The target was a Bacillus resolvase/invertase-type recombinase catalytic domain-containing protein.

Target sequence: MIYGYVRKSSEIQKPMLLKNIEELNQAGAEKVYCEIASESSEEKQALNELIAGLKSGDEVYLLGFNHLSRNESEVKSILEEIKARGAETKVLTK

Starting nanobody sequence, numbered sequentially: EVQLLESGGGEVQPGGSLRLSCAASGFAIRSSTMSWYRQAPGKQREWVSTIYGDGAIYYAESVKGRFTISRDNAKNTLYLQMSSLRAEDTAVYYCAKKQITERENFMIIHLYWGQGTLVTVKP

All structures, and every verdict on whether binding rose, fell or held, were computed rather than measured.

The first variant was R103K+F106S+I108L, in the binder's CDR3 loop. R103 had formed a salt bridge with target E49, F106 had lain against target Y33, E35, Q45, A46 and E49, and I108 against target K31 and Y33. In predicted binding, the advantage went to the parent sequence by a wide margin. The variant could not be placed reliably on the target, and no single mutation could be blamed.

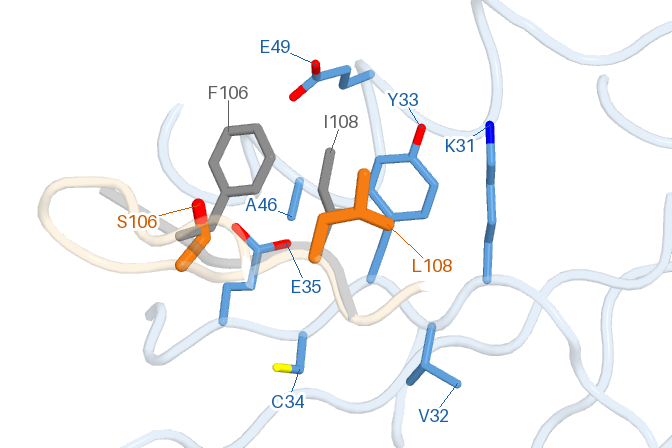
F106S and I108L are shown near target K31, Y33, E35 and E49, with old side chains gray, new ones orange and target residues blue. Throughout, dashed lines are the polar contacts of just the one model drawn; the description keeps to bonds found in a majority of the models.

Y58Q replaced a CDR2 tyrosine that had no lasting contact with the target. Once it was made, the binder was predicted to grip more tightly, and the variant became the parent sequence. The glutamine made no steady contact in this model either, so the contacts did not explain the gain.

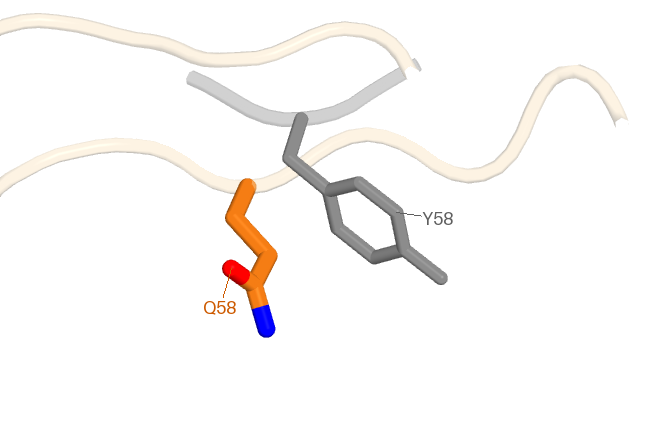
Y58Q is shown with no target residue near enough to draw.

N105Q+H110F+L111K altered CDR3, where N105 had hydrogen-bonded to target Q45, H110 had touched target K31, and L111 had rested on target N25 while pairing its backbone with target E30. The predictions read this as a large loss for binding. No dependable bound arrangement emerged, leaving the cause unresolved.

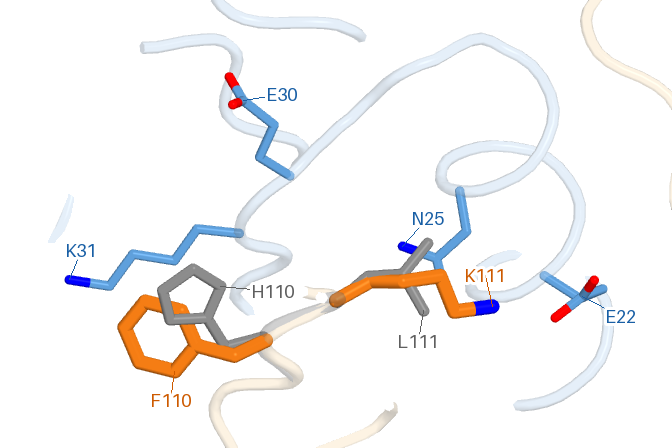
L111K and H110F are shown with target E22, N25, E30 and K31.

F106D+I109V+L111W changed F106, L111 and the intervening I109, which had touched target helix residue I21 and paired its backbone with target strand residue V32. Binding was predicted to weaken relative to the parent sequence. V109 kept those contacts and W111 added target I21 and V32, but hydrogen bonds to target E22 and Q45 were lost. D106 sat near target E35, suggesting that repulsion between carboxylates contributed.

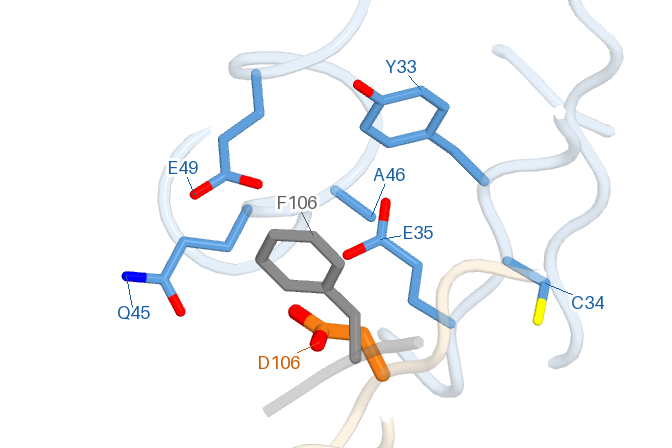
F106D is shown with target Y33, E35, A46 and E49.

M107F replaced a CDR3 methionine that had met target C34 through packing and backbone hydrogen bonding. Against the parent sequence, predicted binding was a tie, and the mutation was not kept. The ring preserved these contacts and also reached target L17 and I21, so there seemed to be room for it but little reward.

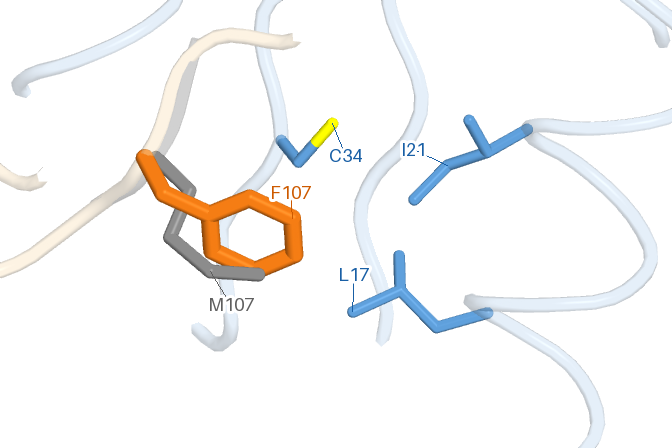
M107F is shown with target L17, I21 and C34.

R103Q exchanged the CDR3 arginine paired with target E49 for a neutral amide. With this change, the binder was expected to hold the target more loosely. Q103 found no stable partner, and binder F106 lost touch with target Y33. This single mutation suggested that the salt bridge was worth having.

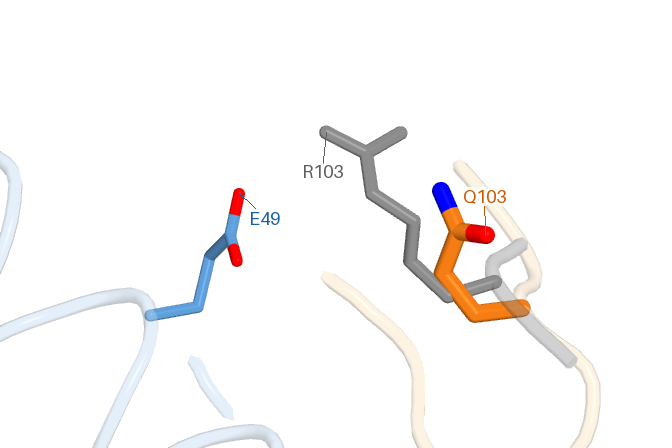
R103Q is shown with target E49.

A28T+I109V+H110E combined a CDR1 position lacking steady target contact with the CDR3 residues that met target I21, V32 and K31. By the computed assessment, this was a gain for binding, and all three mutations entered the parent sequence. T28 stayed unengaged, while V109 and E110 retained the old contacts. In the framework, Y37 switched its hydrogen bond from target E22 to the backbone of target N25, Q44 bonded to target Y61, and R45 formed a salt bridge with target E30. An acid beside target K31 plausibly helped, although its effect was not isolated.

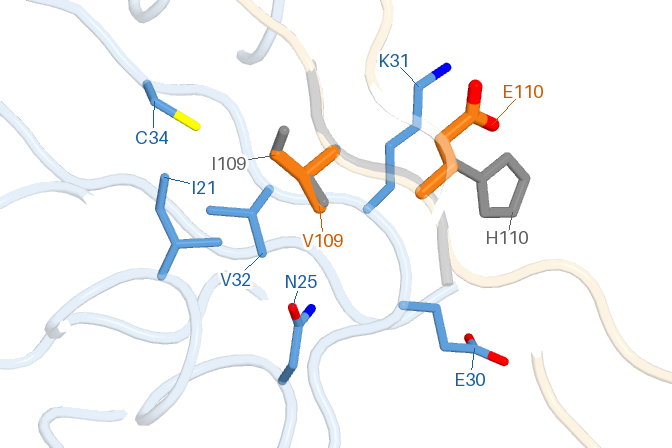
I109V and H110E are shown with target I21, K31 and V32.

T50V+Y52G+Q58R altered CDR2. In the current parent sequence, T50 grazed target E22, Y52 lay against it and hydrogen-bonded to it, and Q58 now bonded to target Q26. The computed call was weaker binding. V50 and G52 were disengaged, R58 only brushed target Q26, and the links from binder Q44 and R45 disappeared. Losing polar contacts along this target helix, with nothing in exchange, was a likely cost.

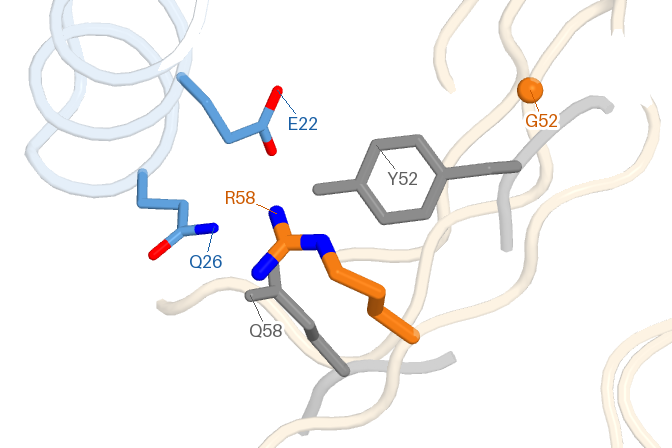
Q58R and Y52G are shown with target E22 and Q26.

M107Y+L111F put aromatic rings at CDR3 positions that had rested on target C34 and N25, respectively. The predicted binding comparison favored the parent sequence. Backbone pairing survived and F111 reached target I21, but Y107 no longer packed against target C34, and binder Y37, Q44 and R45 lost their recently acquired links. The bulkier residues may have shifted how the framework sat, even though R45 found a backbone hydrogen bond with target Q26.

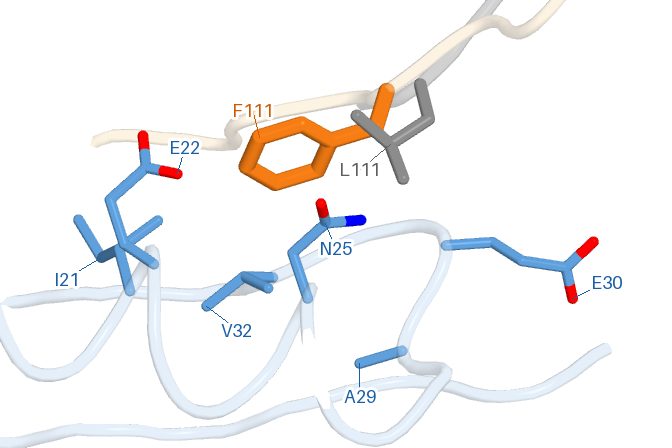
L111F is shown with target I21, N25, E30 and V32.

Q58M replaced the CDR2 amide bonded to target Q26 with a nonpolar side chain of similar length. Once it was made, the modelled grip loosened. M58 had no persistent contact, and binder Y52 stopped packing against target E22. The missing hydrogen bond to target Q26 offered the simplest explanation.

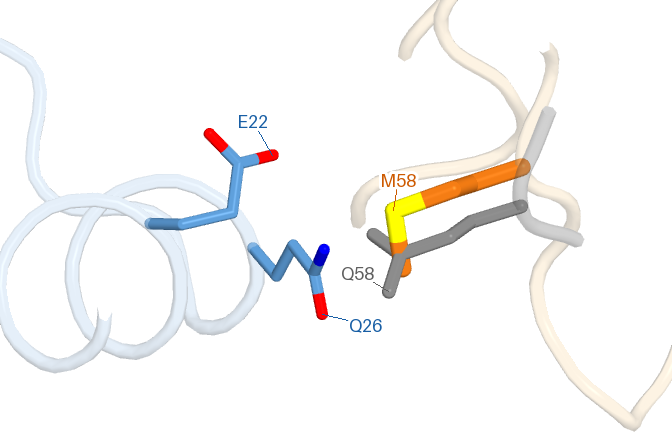
Q58M is shown with target E22 and Q26.

F106D+E110D+L111W changed the CDR3 ring beside target E35, the glutamate on target K31 and the leucine on target N25. In the predictions, this amounted to a heavy loss for binding. The variant had no trustworthy placement, so charge repulsion at binder position 106 could only be suspected.

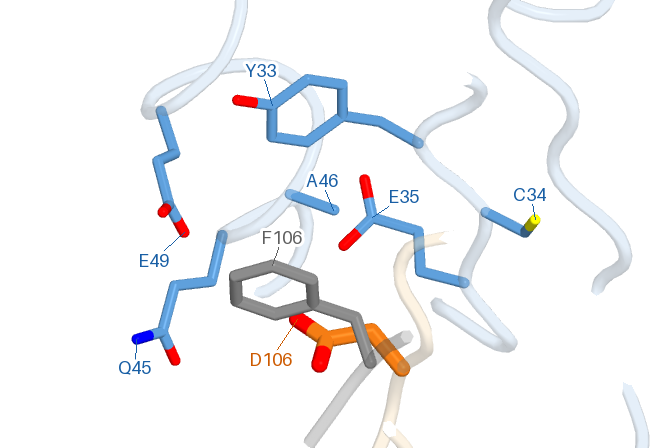
F106D is shown with target Y33, E35, Q45 and E49.

T50Q+M107I changed the CDR2 threonine that skimmed target E22 and the CDR3 methionine on target C34. Predicted binding fell below that of the parent sequence. Yet Q50 gained a hydrogen bond to target E22, binder K98 gained one to target N25, and I107 preserved the methionine's contacts. The contacts did not account for the decline.

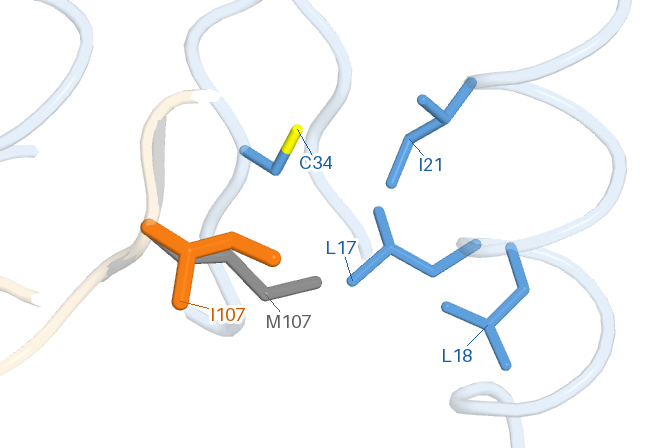
M107I is shown with target L17, L18, I21 and C34.

F106Y+M107F altered CDR3 neighbors that had lain against the target strand at Y33 to E35, with F106 also reaching target Q45, A46 and E49. The variant and the parent sequence were about level in predicted binding, so the parent sequence stayed. Y106 hydrogen-bonded to target E49 and F107 reached target L17 and I21, but Y106 left target Y33 and binder N105 no longer packed against target Q45. The gains and losses may have cancelled.

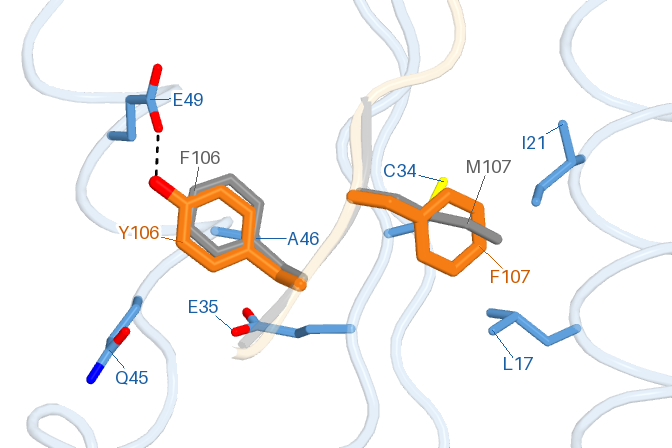
F106Y and M107F are shown with target L17, I21, C34 and E49.

F106I exchanged that same broadly contacting ring for a smaller, branched side chain. The binder was then expected to grip about as tightly as before, and the mutation was not carried forward. I106 touched only target Q45 and A46. Binder N105 traded target Q45 for backbone pairing with target I36, M107 moved its packing from target C34 to L18, and K98 bonded to target N25. The ring appeared dispensable when its neighbors could adjust.

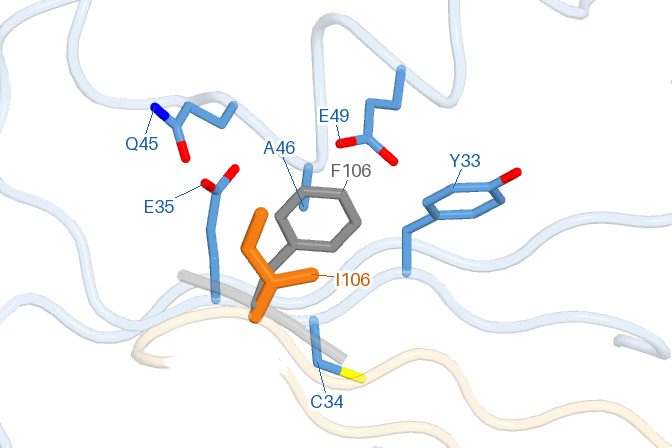
F106I is shown with target Y33, E35, Q45 and A46.

R103L+I108R+V109G changed the CDR3 residues that had met target E49, target K31 and Y33, and target I21 and V32, respectively. Computation marked it as a severe loss for binding, and no convincing complex was obtained. Removing the salt bridge, placing a positive charge near target K31 and stripping the side chain from position 109 could each have contributed.

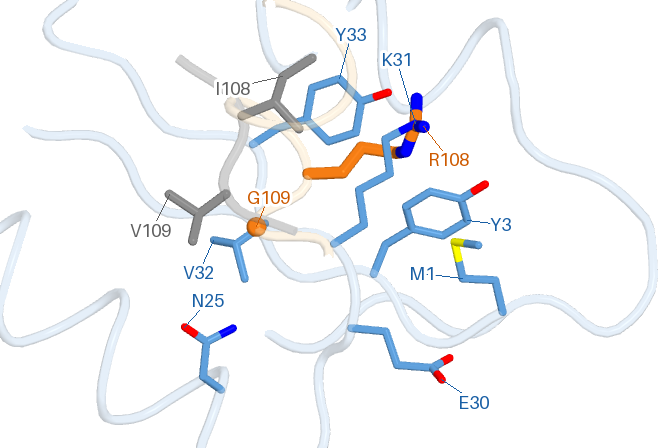
V109G and I108R, laid onto the parent sequence's pose, are shown with target E30, K31, V32 and Y33.

F106D+L111W again replaced the CDR3 ring beside target E35 and the leucine that met target N25 and E30. The binding prediction was much weaker than for the parent sequence. D106 lay near the like charge of target E35. W111 spread over target I21, N25 and V32 but lost backbone pairing with target E30, and the framework links from Y37, Q44 and R45 vanished. Repulsion and excess bulk were both plausible causes, and new backbone pairing between binder N105 and target I36 did not rescue the variant.

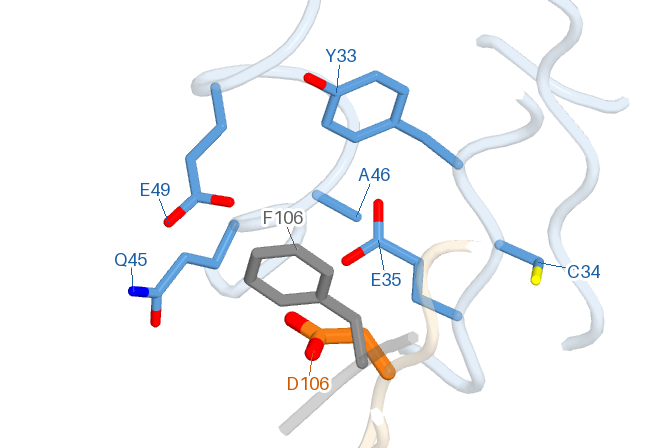
F106D is shown with target C34, E35, A46 and E49.

Y52L+F106G removed the CDR2 ring bonded to target E22 and the CDR3 ring lying between target Y33 and E49. With both mutations made, the binder was predicted to hold on more tightly, and the variant became the parent sequence. L52 had no steady contact and G106 only skimmed target C34 and E35. However, binder T50 now hydrogen-bonded to target E22, K98 to target N25, and the N105 backbone to target I36, while links to target Q45 and Y61 were lost. Smaller side chains may have let their neighbors settle more favorably, although neither mutation was tested alone.

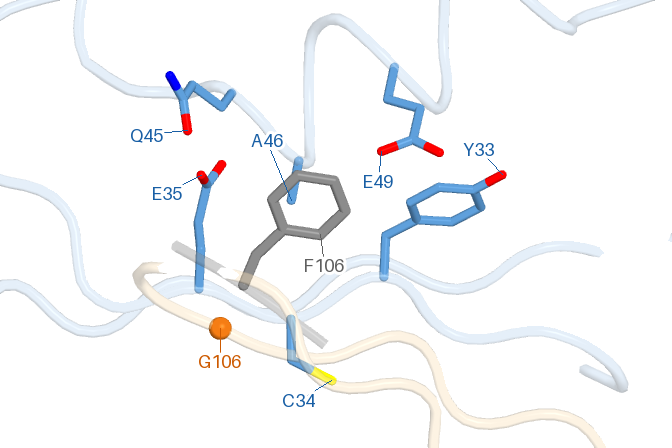
F106G is shown with target Y33, C34, E35 and E49.

T50Y+K98R changed the CDR2 threonine bonded to target E22 and the CDR3 lysine that formed a salt bridge with that glutamate and a hydrogen bond with target N25. As modelled, this was a major loss for binding. Y50 still touched target E22 and R98 kept the salt bridge, but the hydrogen bonds were gone, as was the packing of binder L111 against target E30. The larger side chains probably fitted this polar site poorly, even with charge conserved.

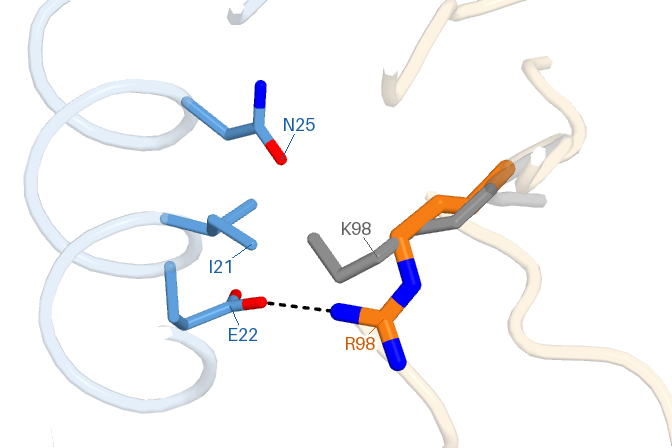
K98R is shown with target I21, E22 and N25.

The best design overall was A28T+Y52L+Y58Q+F106G+I109V+H110E. It was predicted to bind far better than the starting nanobody, through a confidently modelled interface.

Final sequence: EVQLLESGGGEVQPGGSLRLSCAASGFTIRSSTMSWYRQAPGKQREWVSTILGDGAIQYAESVKGRFTISRDNAKNTLYLQMSSLRAEDTAVYYCAKKQITERENGMIVELYWGQGTLVTVKP

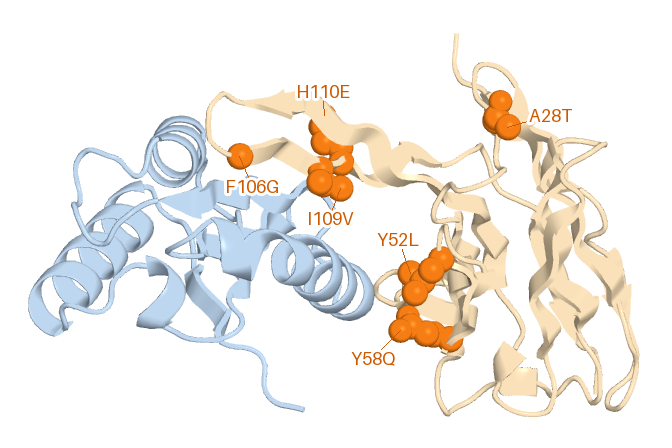
The whole final complex is shown with the target pale blue, the binder pale orange and the side chains that differ from the start as orange spheres.

The predictions favored a binder whose CDR3 ran alongside a target strand, with the backbones of N105, M107, V109 and L111 paired to target I36, C34, V32 and E30. Moderately sized nonpolar side chains suited this stretch: M107 against target L17 and C34, I108 against target K31 and Y33, V109 against target I21, and L111 against target N25. Complementary charges surrounded it, with K98 at target E22, R103 at target E49 and E110 at target K31. Along the target helix, the favored design offered hydrogen bonds from T50 to target E22, from Y37 and K98 to target N25, and from Q58 to target Q26.

Binder position 106 needed no ring, accepting isoleucine or, alongside Y52L, glycine, and phenylalanine at 107 brought no clear benefit. Single mutations argued against neutralizing R103 or making Q58 nonpolar. Combined mutations argued, less directly, against aspartate at 106, aromatic residues or lysine at 111, tyrosine or isoleucine at 107, and replacing T50. Added contacts alone did not ensure better predicted binding.